Interviewer: This site on a DUF427 domain-containing protein from leotiomyceta mixes aromatic rings, charged side chains and exposed backbone. A binder has to cover the greasy parts while offering partners to the polar groups it takes out of water.

The target sequence is: MVSGKATASVDGKTVAETTEWEEVEGNVYFPPGALDRDLFSGPTSLHTTCGWKGEASYYTITVGDKTLENAAWYYPTPKPKAEHIKDYVAFYKTKVDVTKTVA

The starting minibinder, of 83 residues, is: QTIEELEKRVKYLLAKSYTLPVDEADRSVKAAWAIHNGLNHAYAEDPKLQKIIKRLDREGEVLLGILDRRKAAHAAATGAHHR

How do the two meet?

Designer: All structures and binding effects here are predicted by computation, not measured. The binder's second helix lays W33 against target C50 and W52, and sets H41 among target Y58, W73, Y75 and Y92. A binder loop covers target L46, and the third helix runs past target G51, K79 and K81. Each round makes one or more swaps in the binder and compares the result with the parent sequence, the best design so far.

Interviewer: What does E61G do, in the third helix?

Designer: The modelled interface is essentially unchanged. The glutamate rests on target G51 and forms a salt bridge with target K79, and glycine keeps neither contact. That suggests the bridge is worth little overall, as is common for charge pairs near water. The parent sequence keeps E61.

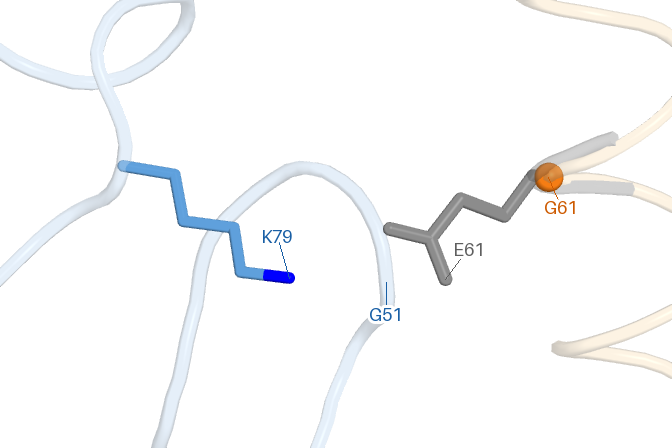
Binder swap E61G beside target G51 and K79, with the old side chain gray, the new one orange and target residues blue. Only one of the repeated predictions is pictured each time, with dashes for its possible hydrogen bonds; a bond that most other predictions lack is treated as absent in the text.

Interviewer: And E61D, at the same position?

Designer: It is far inferior by the score. Aspartate, one carbon shorter, loses the bridge to target K79 and only grazes G51, while binder E45 gains a hydrogen bond to target N70. The missing bridge cannot be the whole reason, since glycine loses it too. Perhaps aspartate holds a charge near the target without a partner to compensate.

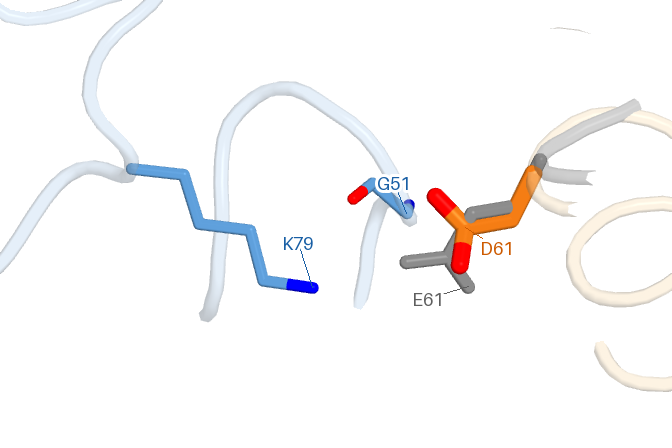
Binder swap E61D with target G51 and K79.

Interviewer: What about L49K, also in the third helix?

Designer: The modelled interface improves, and L49K enters the parent sequence. Neither leucine nor lysine has a lasting contact with the target here, so the contacts do not explain the gain. Lysine may simply suit this part of the binder's own surface better than a greasy side chain.

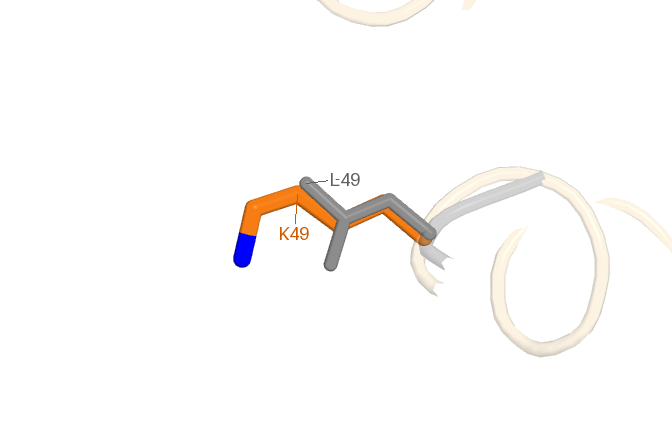
Binder swap L49K, with no target residue near enough to draw.

Interviewer: How does A34Y+A42V fare in the second helix?

Designer: The pair is inferior by the score and is dropped. Binder A34 lies against target E25, and tyrosine extends that contact to G26. Valine at 42 skims target Y92 as alanine does, and binder N37 gains a hydrogen bond to target N27. The added bulk may cost more than the new contacts return, but neither swap can be blamed individually.

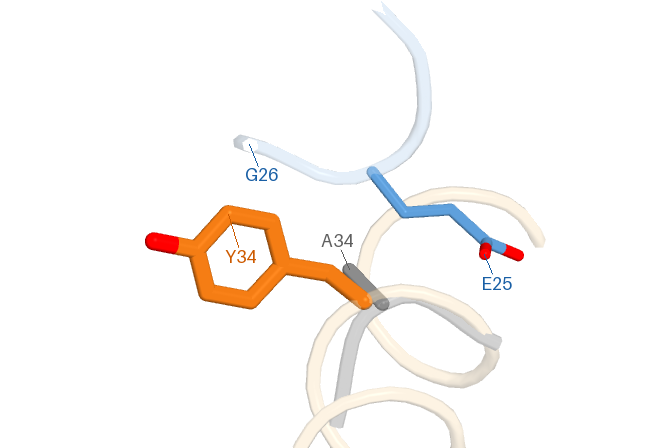
Binder swap A34Y with target E25 and G26.

Interviewer: What happens with L64V, in the third helix?

Designer: The modelled interface deteriorates. In the current parent sequence, the leucine leans on target W52, whereas valine leaves that ring and touches target K81. Valine branches close to the backbone and is less comfortable in a helix, which may contribute along with the shifted contact. The swap is not kept.

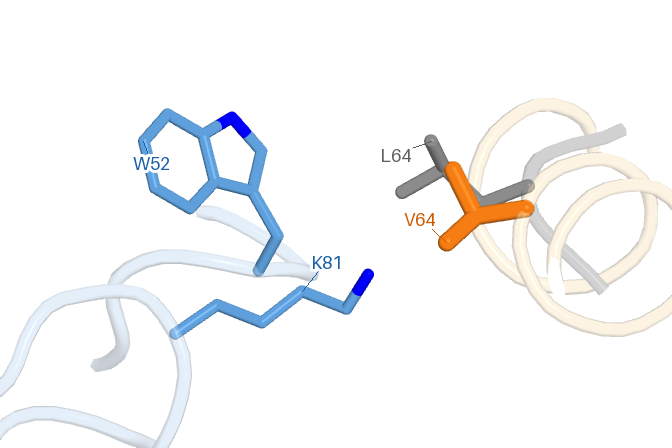
Binder swap L64V with target W52 and K81.

Interviewer: And N37W, in the second helix?

Designer: The modelled interface deteriorates sharply. The asparagine sits against target E25 and hydrogen-bonds to target K53. With tryptophan, the binder cannot be placed reliably, so there are no new contacts to describe. A plausible reading is that the large ring does not fit this polar spot, and it also lacks an oxygen to accept the lysine's hydrogen bond.

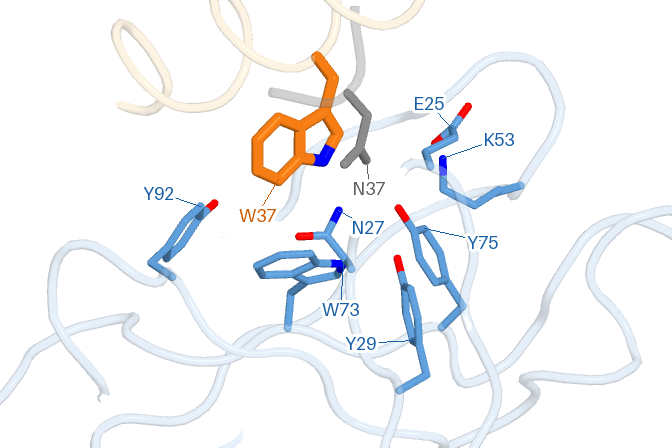
Binder swap N37W among target E25, N27, K53 and nearby aromatic residues.

Interviewer: What comes of I53V+L64S, both in the third helix?

Designer: This pair is superior by the score, and both swaps join the parent sequence. Binder position 53 has no persistent target contact before or after. Serine at 64 gives up the contact with target W52, while binder H36 now settles against target C50. The binder may be seating itself a little differently, though the round cannot say which swap is responsible. The leucine's contact is evidently dispensable here, so its loss may not be what hurts L64V.

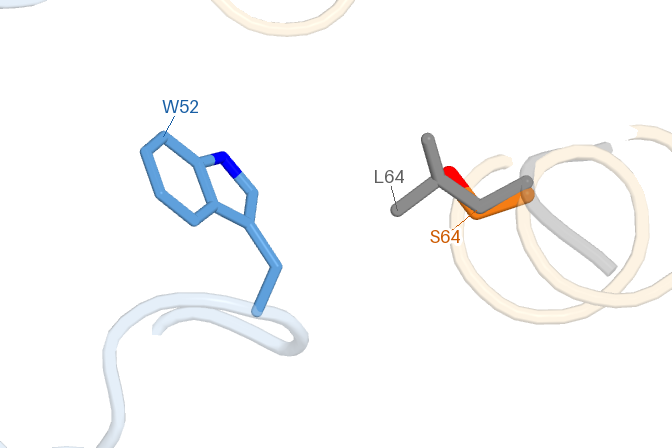
Binder swap L64S with target W52.

Interviewer: How about A42S, in the second helix?

Designer: By the score, it is level with the parent sequence. Alanine and serine both just brush target Y92, so the added hydroxyl seems to find nothing to gain or disturb. Alanine stays.

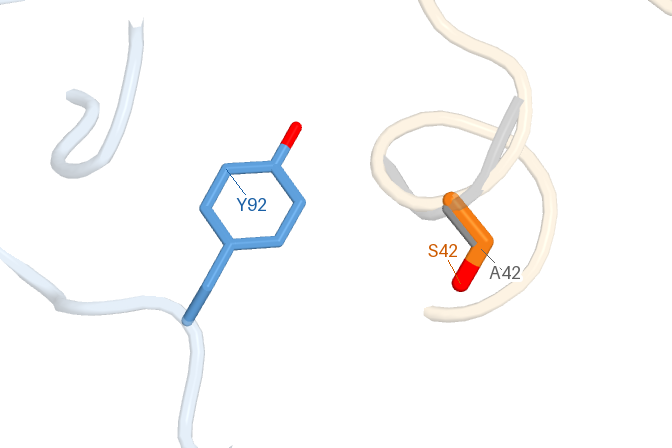
Binder swap A42S with target Y92.

Interviewer: What does N37D do?

Designer: The modelled interface holds steady. Aspartate still lies against target E25, makes a salt bridge with target K53 where asparagine makes a hydrogen bond, and adds a hydrogen bond to target N27. It also brings a negative charge close to that of E25, so attraction and repulsion may cancel. Unlike tryptophan, it preserves the size and polarity of asparagine. The parent sequence retains N37.

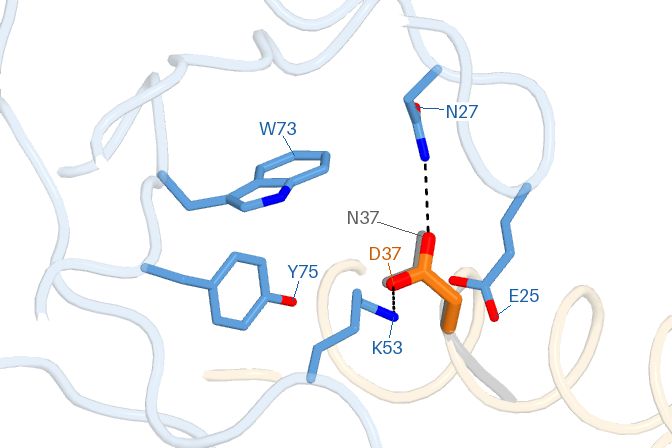
Binder swap N37D with target E25, N27, K53, W73 and Y75.

Interviewer: And E45L, in the loop?

Designer: There is no appreciable change by the score. Glutamate and leucine both rest against target L46. The carbon stretch of glutamate probably supplies what this contact needs already, leaving little for a greasier residue to add. Binder E45 remains.

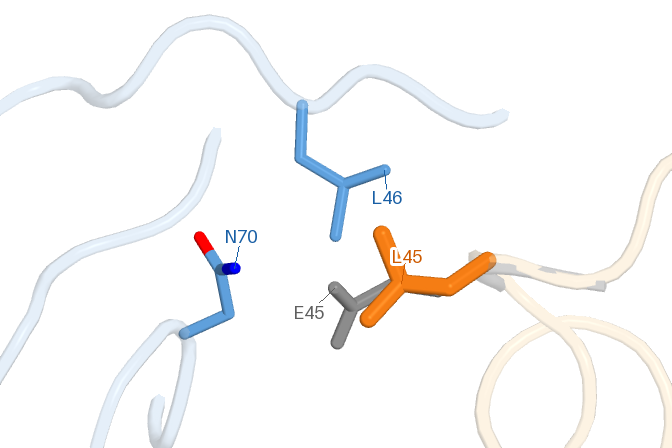
Binder swap E45L with target L46 and N70.

Interviewer: How does E61R+D68G turn out, in the third helix?

Designer: The modelled interface is about the same, and the pair is not carried forward. Arginine keeps the contact with target G51 but loses the bridge to K79, and glycine removes the bridge from binder D68 to target K81. Together with E61G, this suggests that these charge pairs contribute little, although the two swaps could be offsetting each other.

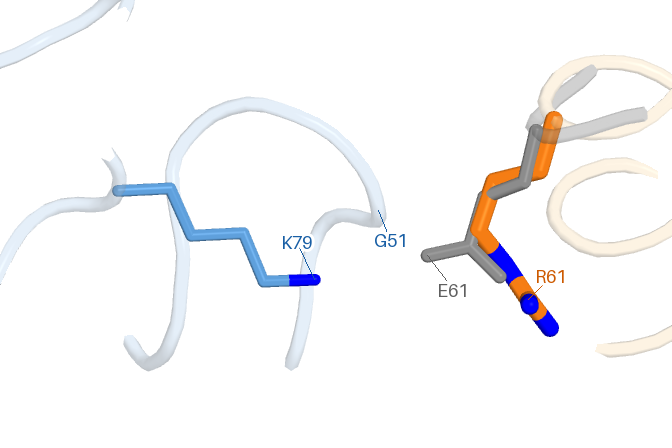
Binder swap E61R with target G51 and K79.

Interviewer: What about A42R?

Designer: It is neither superior nor inferior by the score. Even arginine makes only the glancing contact with target Y92 that alanine does. Its long side chain can presumably point into solvent, which fits the indifference to serine as well. The parent sequence is unchanged.

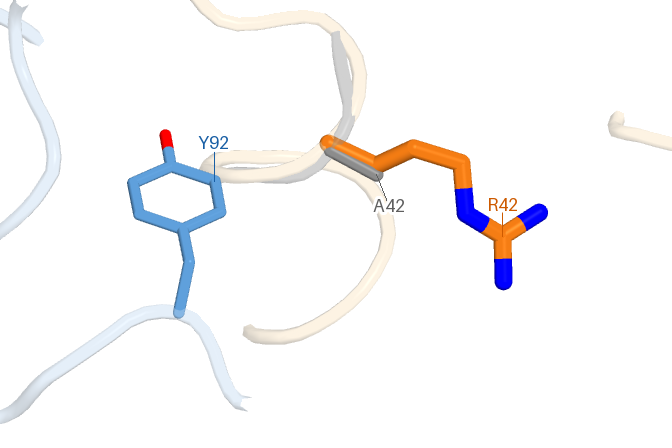
Binder swap A42R with target Y92.

Interviewer: What follows from H36Q+Q50M, in the second and third helices?

Designer: The result is far inferior by the score. In the parent sequence, binder H36 lies against target C50, and binder Q50 is at the very edge of contact with target T48. The variant has no trustworthy placement on the target. Losing the flat histidine ring is a reasonable suspect, given its closer contact, but neither swap is tested alone.

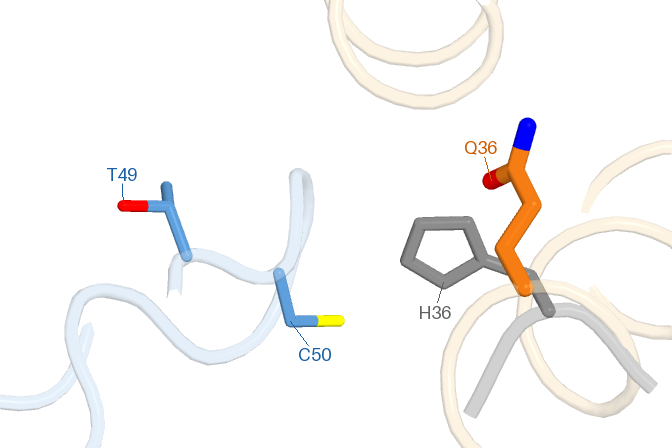
Binder swap H36Q with target T49 and C50.

Interviewer: And N40F, in the second helix?

Designer: The modelled interface deteriorates severely. The asparagine hydrogen-bonds to the backbone of target T49, and with phenylalanine the prediction finds no convincing bound arrangement. Backbone groups have little freedom to adjust, so they need a partner at a particular distance and angle. The ring cannot supply that bond and probably crowds the strand too.

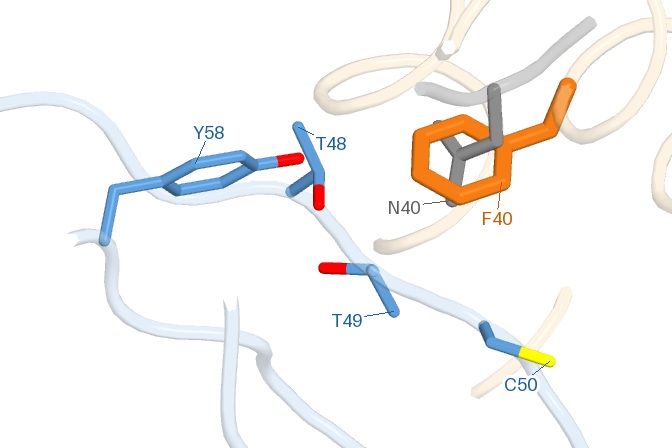
Binder swap N40F with target T48, T49, C50 and Y58.

Interviewer: What does A44I+E61N do, in the loop and third helix?

Designer: By the score, it is greatly inferior. Binder A44 normally nestles against target L46, while E61 meets target G51 and K79. After the swaps, the binder's position is too uncertain to assign contacts. Isoleucine may be too bulky for the loop, or asparagine may share a drawback with the similarly shaped aspartate at 61. This round cannot separate those possibilities.

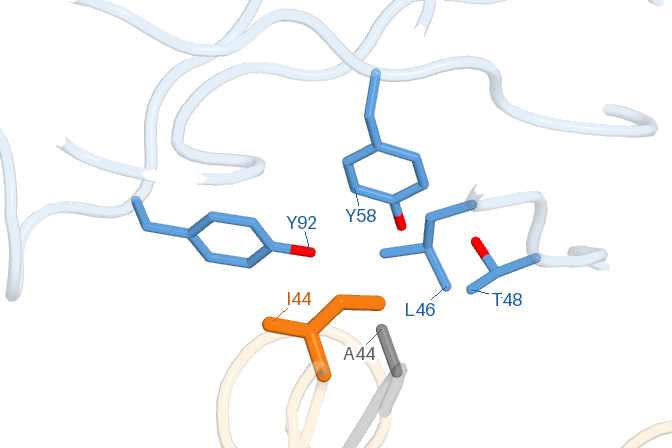
Binder swap A44I with target L46, T48, Y58 and Y92.

Interviewer: How does A34S+D57A fare, in the second and third helices?

Designer: The modelled interface deteriorates by a wide margin. Serine at 34 keeps the contact with target E25. Binder D57 lies against target C50 and hydrogen-bonds to the backbone of G51, whereas alanine scarcely reaches G51. The neighbours shift as well: binder W33 moves from target C50 to G51, binder H36 loses C50, and binder N40 trades the backbone of target T49 for a hydrogen bond to T48. This suggests that D57 helps align the binder, though A34S may share the blame.

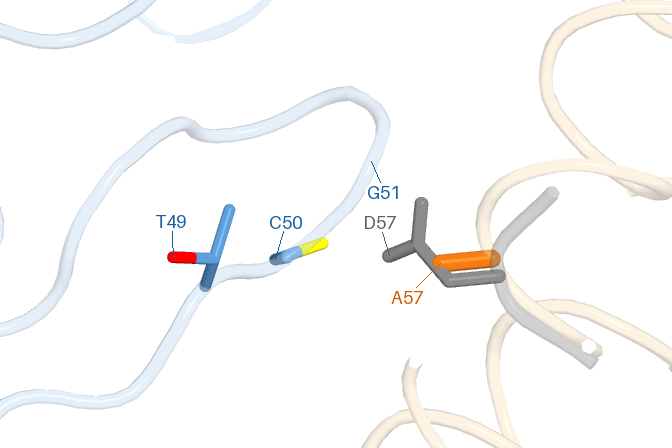
Binder swap D57A with target T49, C50 and G51.

Interviewer: Which design comes out best overall?

Designer: The one carrying L49K+I53V+L64S. It is far superior to the start by the score, and its interface is predicted with confidence, although none of the swapped residues makes a steady target contact.

Its sequence is: QTIEELEKRVKYLLAKSYTLPVDEADRSVKAAWAIHNGLNHAYAEDPKKQKIVKRLDREGEVLSGILDRRKAAHAAATGAHHR

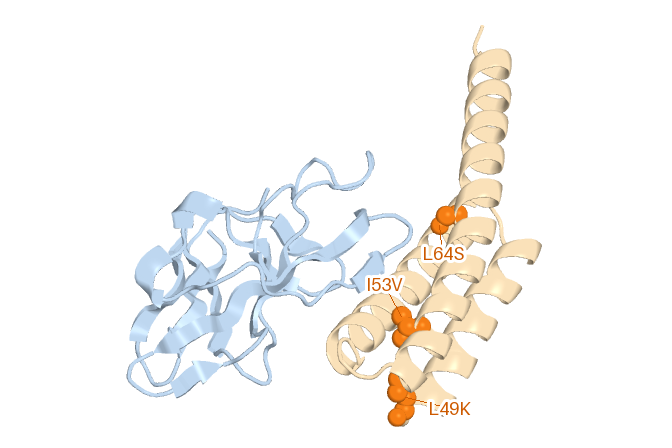
The whole final complex, with the target pale blue, the binder pale orange and side chains that differ from the start as orange spheres.

Interviewer: So what does this target want from a binder?

Designer: The predictions favor a close fit around target T49 through W52. Binder N40 and D57 offer short polar side chains to the exposed backbone, while the rings of binder W33 and H36 cover target C50. The support for H36 and D57 comes from paired swaps. Binder H41 hydrogen-bonds to target Y58, W73 and Y75, though its role, like that of W33, rests on the predicted structure alone. Binder position 37 suits a compact partner for target K53, either asparagine or aspartate, and the best design keeps small alanines at 34 and 44.

Away from that centre, the predictions favor lysine at binder position 49, and valine at 53 together with serine at 64. Binder positions 42 and 45 accept the single swaps tried, and the salt bridges to target K79 and K81 appear optional. The changes to avoid in the binder, by these predictions, are large aromatics at 37 or 40, aspartate at 61, valine at 64, and combinations that remove H36 or D57 or add bulk at 34 or 44.